The target is a DUF4375 domain-containing protein from Gammaproteobacteria, possibly just one domain of it. Its site is a helical surface where exposed hydrophobic side chains lie among acidic ones.

Target sequence: MSIDIDSILDKGLSQEENLTDVEWPVFVLAYFESIADMEGWDHFFTYSMNWYSAMYDLLRRASDFNSLRILQDYKNHFSQLGVEFTAQAIDNYLTEASDDYFTNCPDWRDKFNDYSEQRWELVSEYYKSIGVELKT

Starting minibinder, 86 residues: SEMEAELARLRARLPRAKDEGEAHFVRFLMAALKAKFAKPTGQAEETLREIAGLKESLKHIKKYEDKREAIEKMLDRFAGIARRAL

Co-folded model of the target and the binder:
């Protein structure tokens, strides 16, 4: 079985209901990387939080501990602020946050992007182990 | 509709954009949504014009200078989706 990231992106952006259970986490991860590369993580977690678990579970199955630690650091950041890890709670907090908050925020995007090549290698190895070839 | 609710949410973010990069990003997300629904709404030609405008304005956003090619590739995907609705 072979799946193609470009085809998955097109399908997920147009008719996400047509994505298979095998394809769905790949779409979310590729989408997350595209969005995070522009305006950072805050947009994903305020607009697409319900997709987060699919990406997280894929990274866990692929044993991508570097990526998982950075995602956990982001979640812990809000926990330390007393902000529940939900789209609504995060959106409420960020709407009222000062410019100083945004200036001093860690750059989770840059840290996560540093591992992108390794991430896709691990994800490809995971899919290969379950009989799926992931094409770029 | 679901599309109209999401468009309203994105449109409400536009006046709060901190710079022209963030404004472009919000419009980028609106274009993605419009491309997804171009067939049921009959708005493919309008959506394609908006995407072309986003590609043009992208040239002037310094914040995205080193990401321009990647953003254009995504805009081309949105255009492809909208074009299939014609």
């Amino acid at each position: 079985m072979s799946i193609d990231i470009d085809s998955i992106l097109d399908k997920g952006l147009s008719q996400e209901e047509n994505l298979t259970d095998v394809e769905w986490p790949v779409f979310v991860l590729a989408y997350f990387e595209s969005i995070a590369d522009m305006e950072g993580w805050d947009h994903f977690f305020t607009y697409s939080m319900n997709w987060y678990s699919a990406m997280y579970d894929l990274l866990r199955r692929a044993s991508d501990f570097n990526s998982l630690r950075i995602l956990q650091d982001y979640k812990n950041h809000f926990s330390q602020l007393g902000v529940e890890f939900t789209a609504q709670a995060i959106d409420n907090y960020l709407t009222e946050a000062s410019d100083d908050y945004f200036t001093n925020c860690p750059d989770w995007r840059d840290k996560f992007n540093d591992y992108s090549e390794q991430r896709w290698e691990l994800v490809s190895e995971y899919y290969k182990s379950i009989g799926v070839e992931l094409k770029t | 509709s679901e599309m109209e609710a999401e468009l309203a949410r994105l449109r409400a973010r536009l006046p709060r954009a901190k710079d022209e990069g963030e404004a472009h990003f919000v419009r980028f997300l609106m274009a993605a949504l419009k491309a997804k629904f171009a067939k049921p709404t009959g708005q493919a030609e309008e959506t394609l014009r908006e995407i072309a405008g986003l590609k043009e304005s992208l040239k002037h956003i310094k914040k995205y200078e080193d990401k321009r090619e990647a953003i254009e590739k995504m805009l081309d995907r949105f255009a492809g989706i909208a074009r299939r609705a014609l």

At the start, binder helix 1 lies against target Y47, helix 2 covers target I35, M38, E39 and H43, and helix 4 runs past target D6, D10 and L13. Every structure and outcome here reflects how a prediction model sees the interface, and none is a laboratory measurement. Mutations are always in the binder, and each mutant is compared with its parent, the best design so far.

## Mutant 1: L10P

Binder L10, in helix 1, rests against target Y47. What does a proline do here?

Result: Predicted binding is essentially unchanged, and the parent stays. P10 still meets target Y47, which may explain the tolerance, although binder E22 stops packing against target E39.

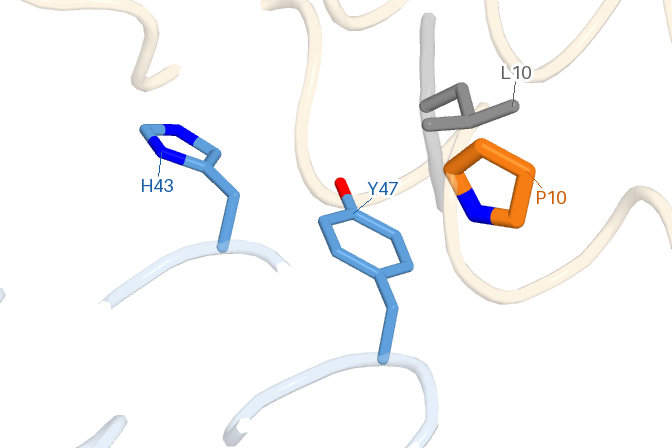
L10P is shown with the old side chain in gray, the new one in orange, and target H43 and Y47 in blue. Dashes in these pictures mark polar contacts in a single prediction; the discussion ignores those that don't recur across predictions.

## Mutant 2: R13E+A32Q

Binder R13, in helix 1, lies against target Y47 and hydrogen bonds to it, while A32, in helix 2, has no regular partner. How does R13E+A32Q fare?

Result: Predicted affinity is higher, and both mutations are carried forward. E13 only grazes target Y47, but Q32 reaches target L13 and Y31, hydrogen bonding to the tyrosine. Binder K18 and E22 lose their packing with target F102 and E39, respectively. The longer glutamine plausibly fills unused space, though neither mutation is tested alone.

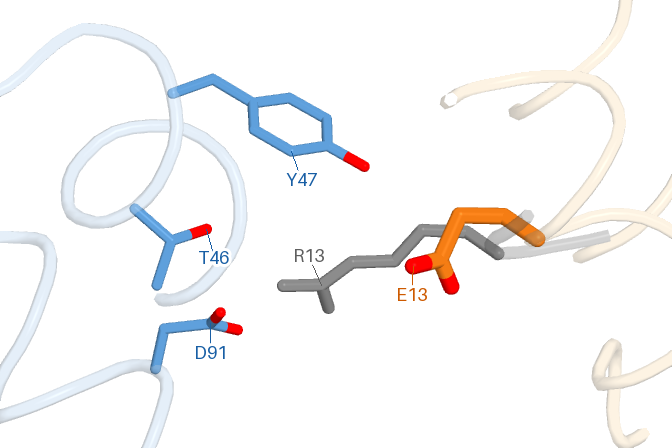
R13E is shown with target T46, Y47 and D91.

## Mutant 3: L29A

In this parent, binder L29 in helix 2 leans on target Y47. What follows from trimming it to alanine?

Result: The mutation is predicted to be strongly deleterious and is dropped. The binder can no longer be placed reliably, probably because a methyl group cannot fill the hydrophobic space that leucine occupies.

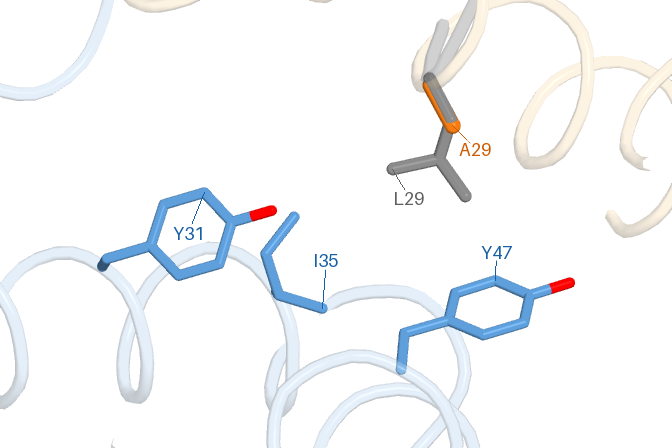
L29A is laid onto the parent's pose, beside target Y31, I35 and Y47.

## Mutant 4: E22S+M74I

Binder E22, in helix 2, sits near the similarly charged target E39, and binder M74, in helix 4, touches target L13 and S34. What does E22S+M74I do?

Result: Predicted binding is greatly reduced, with no dependable docking, so the parent stays. Serine removes a charge repulsion but is a weaker helix former, and branched isoleucine may fit less easily than flexible methionine. Either could be responsible.

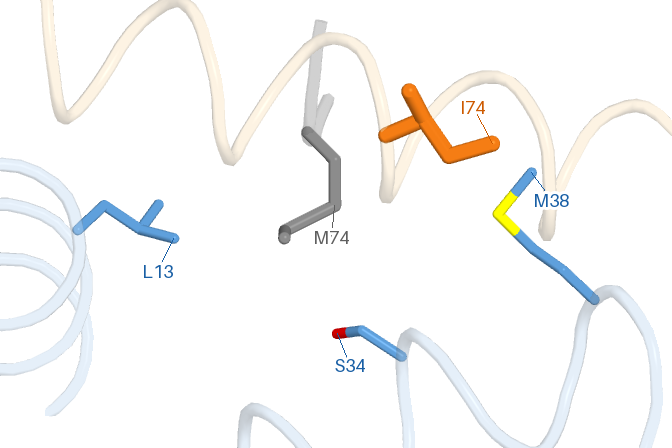
M74I is laid onto the parent's pose, beside target L13, S34 and M38.

## Mutant 5: F78H

Binder F78, in helix 4, presses against target L13. How does a histidine ring compare?

Result: The mutant underperforms badly in silico and is set aside. Its position on the target is uncertain, but a smaller, polar ring is likely a poor partner for leucine.

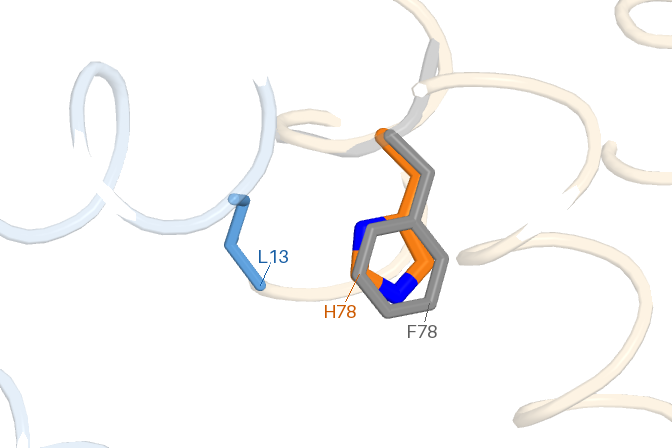
F78H is laid onto the parent's pose, beside target L13.

## Mutant 6: A70K

Binder A70, in helix 4, makes no lasting contact with the target. What happens when it becomes lysine?

Result: Predicted binding is improved, and A70K joins the parent. K70 forms a salt bridge with target D37, suggesting that the long, positive side chain reaches an acid that alanine cannot.

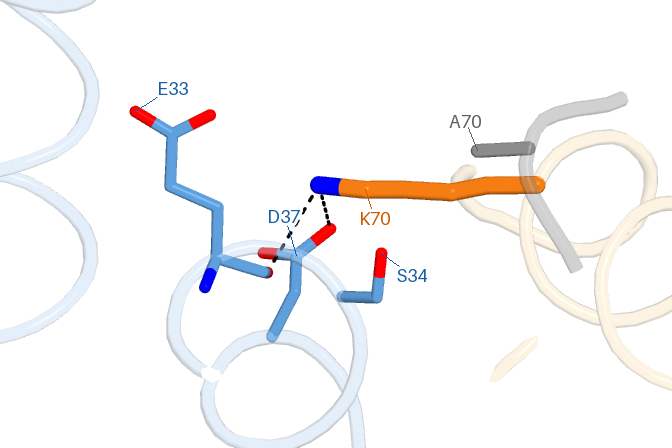
A70K is shown with target E33, S34 and D37.

## Mutant 7: R9P

Binder R9, in helix 1, lies along target Y47. How does proline fare in its place?

Result: Predicted affinity is much lower, so R9 stays. P9 has no consistent target contact, and binder D19 is no longer near the like charge of target E39. Proline probably costs both the tyrosine contact and some helix stability.

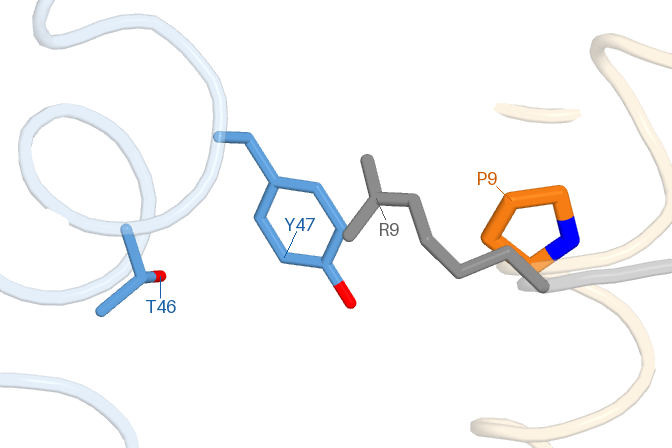
R9P is shown with target T46 and Y47.

## Mutant 8: E13Y

Binder E13, in helix 1, only brushes target Y47. What does a tyrosine bring?

Result: E13Y is predicted to be highly deleterious and is not kept. Despite its size, Y13 finds no stable partner on the target. The loss of so faint a contact does not explain so large a drop.

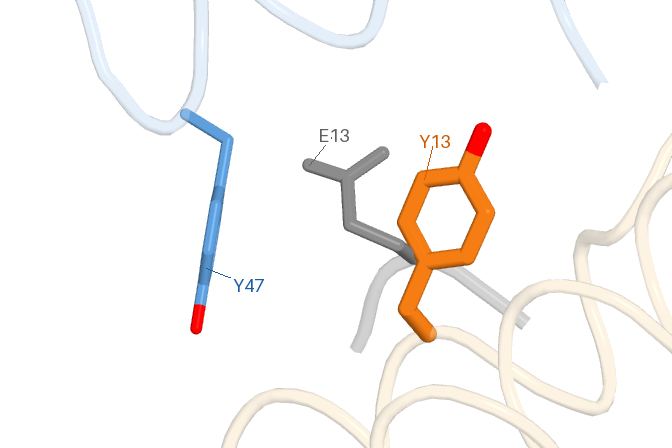
E13Y is shown with target Y47.

## Mutant 9: E2Q+E6D

In binder helix 1, E2 has no regular target contact and E6 just skims target Y47. What is the effect of E2Q+E6D?

Result: The pair outperforms the parent in silico and is carried forward. Neither Q2 nor D6 holds a target contact, so the contacts offer no explanation, and the credit cannot be divided.

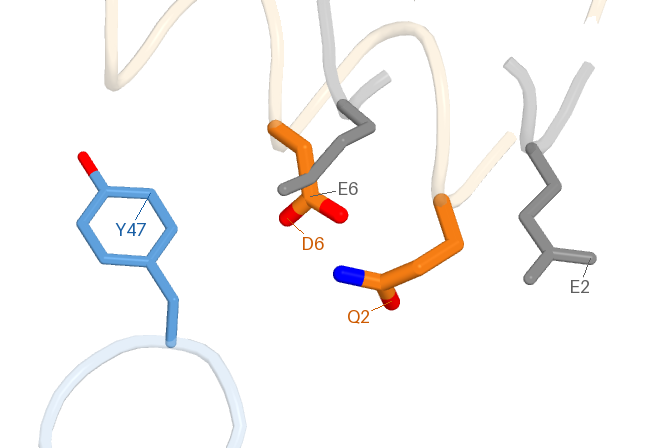
E2Q+E6D is shown with target Y47.

## Mutant 10: V26P

Binder V26 sits in helix 2 without consistently touching the target. What does proline do there?

Result: Predicted binding is sharply reduced, and V26 stays. No reliable complex emerges. Proline lacks the backbone hydrogen that a helix uses for bonding, so it may distort the segment carrying binder F25, F28 and L29.

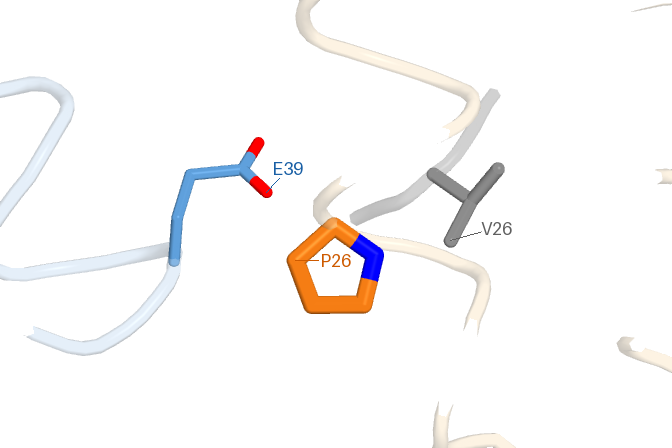
V26P is shown with target E39.

## Mutant 11: R9P

Binder R9 in helix 1 now touches target Y47, hydrogen bonds to the backbone of target T46 and forms a salt bridge with target D91. How does R9P fare in this parent?

Result: Predicted affinity is lower, and the parent stands. P9 keeps none of these contacts, and binder L10 also loses its packing on target Y47. Arginine's reach and charge appear to help hold this helix in place.

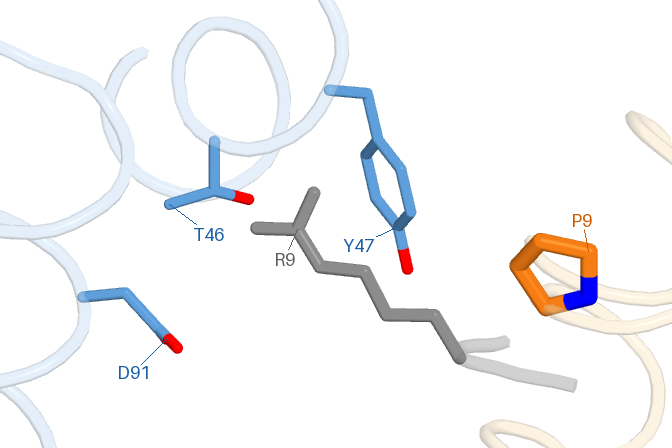
R9P is shown with target T46, Y47 and D91.

## Mutant 12: L10P+R68Q

Binder L10, in helix 1, contacts target Y47, whereas R68, in binder helix 4, has no lasting target partner. What comes of L10P+R68Q?

Result: The combination is predicted to be severely deleterious and is discarded. It settles into no trustworthy position. Proline may strain helix 1, but it is neutral in the starting design, and this mutant alone cannot separate the two changes.

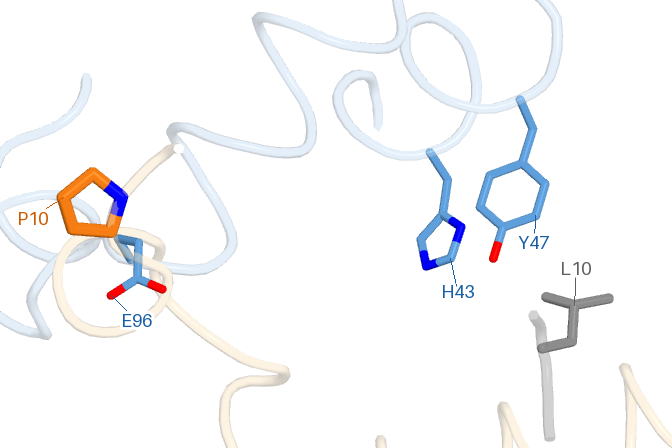
L10P is laid onto the parent's pose, beside target H43, Y47 and E96.

## Mutant 13: F25Y

Binder F25, in helix 2, nestles among target I35, M38, E39 and H43. What difference does tyrosine's extra hydroxyl make?

Result: Predicted affinity is far lower, so F25 stays. Y25 touches the same residues, and binder E22 gains a backbone hydrogen bond to target E39. However, binder R9 loses its salt bridge with target D91, and binder L29 leaves target H43. The hydroxyl may be awkward to bury and shift how the binder sits.

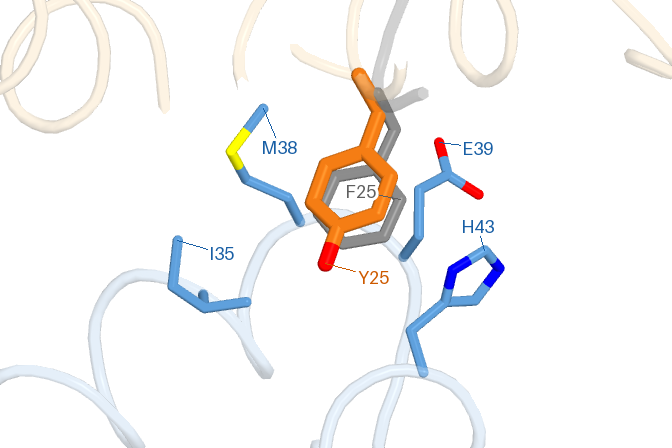
F25Y is shown with target I35, M38, E39 and H43.

## Mutant 14: K18Y

Binder K18, in the loop after helix 1, forms a salt bridge with target D99. How does tyrosine compare?

Result: This mutant heavily underperforms in silico and is dropped. Its placement is unresolved, but tyrosine cannot supply the positive charge that pairs with the aspartate, which is a likely cause.

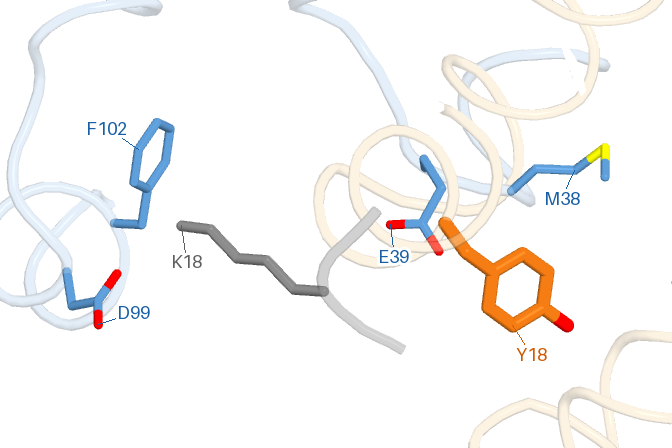
K18Y is laid onto the parent's pose, beside target M38, E39, D99 and F102.

## Mutant 15: K36F

Binder K36, in helix 2, pairs with target E16 in a salt bridge. What happens with phenylalanine there?

Result: Predicted binding is much reduced, and K36 stays. No convincing bound arrangement appears, probably because a nonpolar ring leaves the glutamate without its partner.

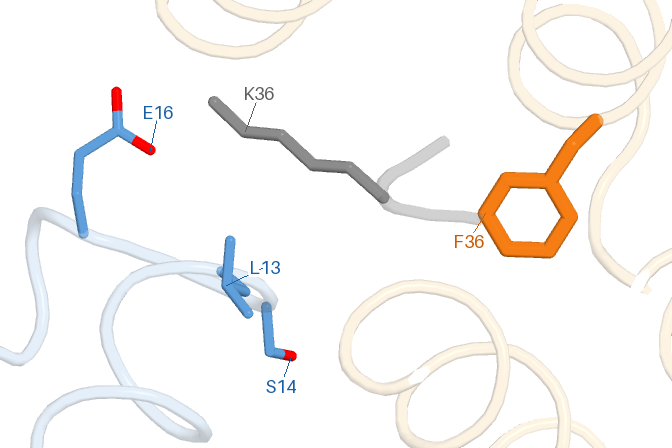
K36F is laid onto the parent's pose, beside target L13, S14 and E16.

## Mutant 16: D6E+L10P

In binder helix 1, D6 has no regular target contact and L10 rests on target Y47. What does D6E+L10P do?

Result: The pair is predicted to be deleterious and is not kept. P10 only grazes target Y47, while binder R9 gains packing and a hydrogen bond with target T46. Looser contact with the tyrosine may matter, but so may undoing E6D.

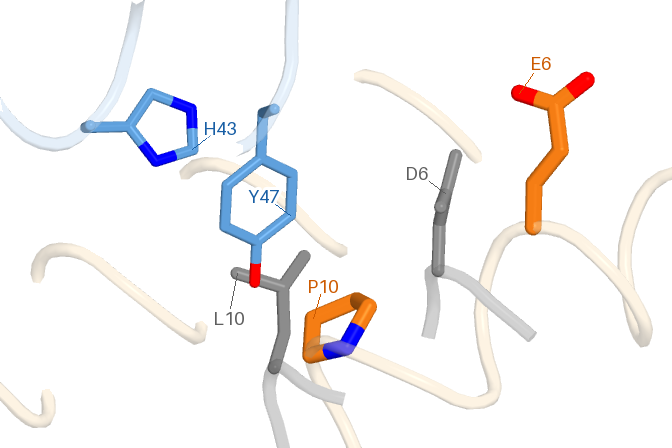
D6E+L10P is shown with target H43 and Y47.

## Mutant 17: L10P+R11E

Binder L10 lies against target Y47, and its helix 1 neighbor R11 has no consistent target partner. How does L10P+R11E fare?

Result: Predicted affinity is lower, and the parent remains. P10 hardly reaches target Y47, and binder Q32 loses both its packing and its hydrogen bond with target Y31. Proline or the charge reversal may shift the binder beyond the mutated turn.

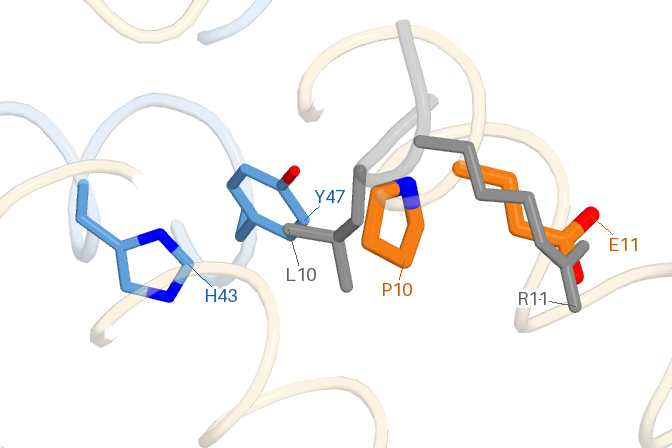
L10P+R11E is shown with target H43 and Y47.

## Mutant 18: R68Q

Binder R68, in helix 4, holds no target contact. What does R68Q do by itself?

Result: It is predicted to be beneficial and is carried forward. Q68 also stays clear of the target, but neighboring binder K67 gains a salt bridge with target D37, so the effect may be indirect. This points to L10P, alone or in combination, as the liability in L10P+R68Q.

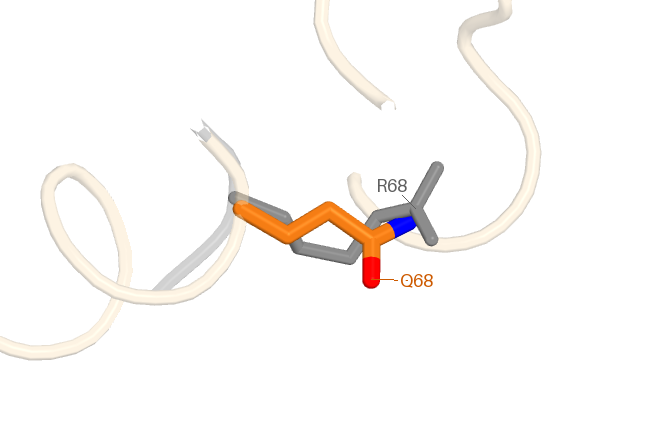
R68Q is shown, with no target residue close enough to be drawn.

## Mutant 19: K36Y

Binder K36, in helix 2, still forms its salt bridge with target E16. How does tyrosine, a ring with a polar tip, fare there?

Result: Predicted binding is drastically reduced, and the parent is retained. As with phenylalanine, the binder cannot be positioned with confidence, suggesting that a hydroxyl is no substitute for lysine's charge and flexibility.

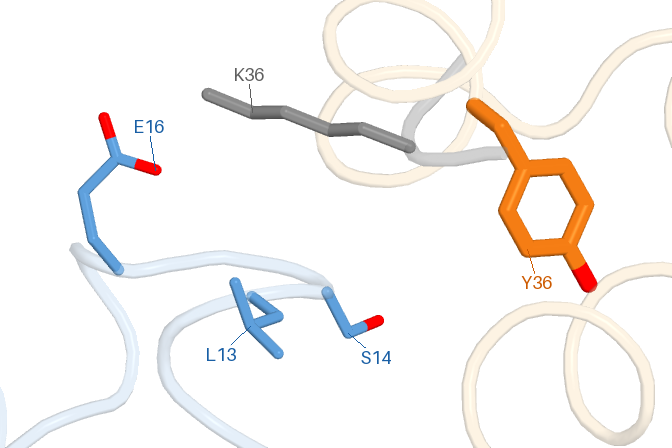
K36Y is laid onto the parent's pose, beside target L13, S14 and E16.

## Which design comes out best?

Mutant 18, which carries E2Q+E6D+R13E+A32Q+R68Q+A70K, far outperforms the starting design in silico, and its interface is predicted with confidence.

Final sequence: SQMEADLARLRAELPRAKDEGEAHFVRFLMAQLKAKFAKPTGQAEETLREIAGLKESLKHIKKYEDKQEKIEKMLDRFAGIARRAL

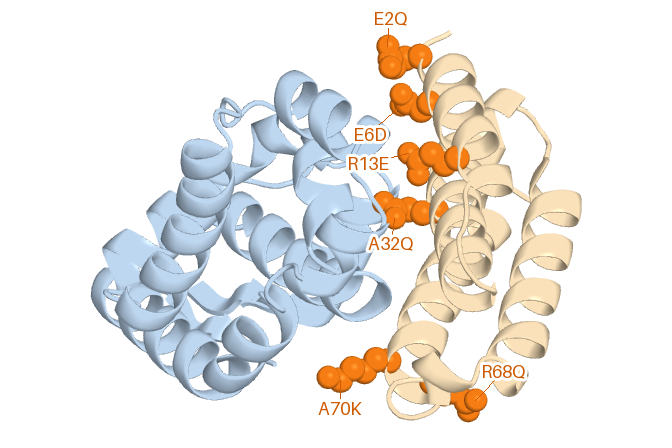
The whole final complex is shown with the target in pale blue, the binder in pale orange, and side chains that differ from the start as orange spheres.

## What does this target want from a binder?

The predictions favor a hydrophobic center. Binder F25 and L29 cover the patch around target I35, M38 and H43, supported by binder F28, Y64 and I71, while binder F78 and I81 cover target L13. Positions 25 and 78 prefer phenylalanine to the polar rings tried, and position 29 prefers leucine's bulk to alanine. Binder Q32 suits target Y31, although its benefit is seen only together with R13E.

Around that center, the predictions favor long, positive side chains facing the target's acids: binder R9 with target D91, K18 with target D99, K36 with target E16, and K67 with target D37. Binder K63, K73 and R77 make similar pairs but are untested. Lysine is also favored at binder position 70, although its salt bridge is absent from the final model.

The changes to avoid are aromatic rings at binder positions 13, 18 and 36, the E22S+M74I pair, and proline at positions 9 and 26. Proline at position 10 is neutral at best, so leucine remains the safer partner for target Y47.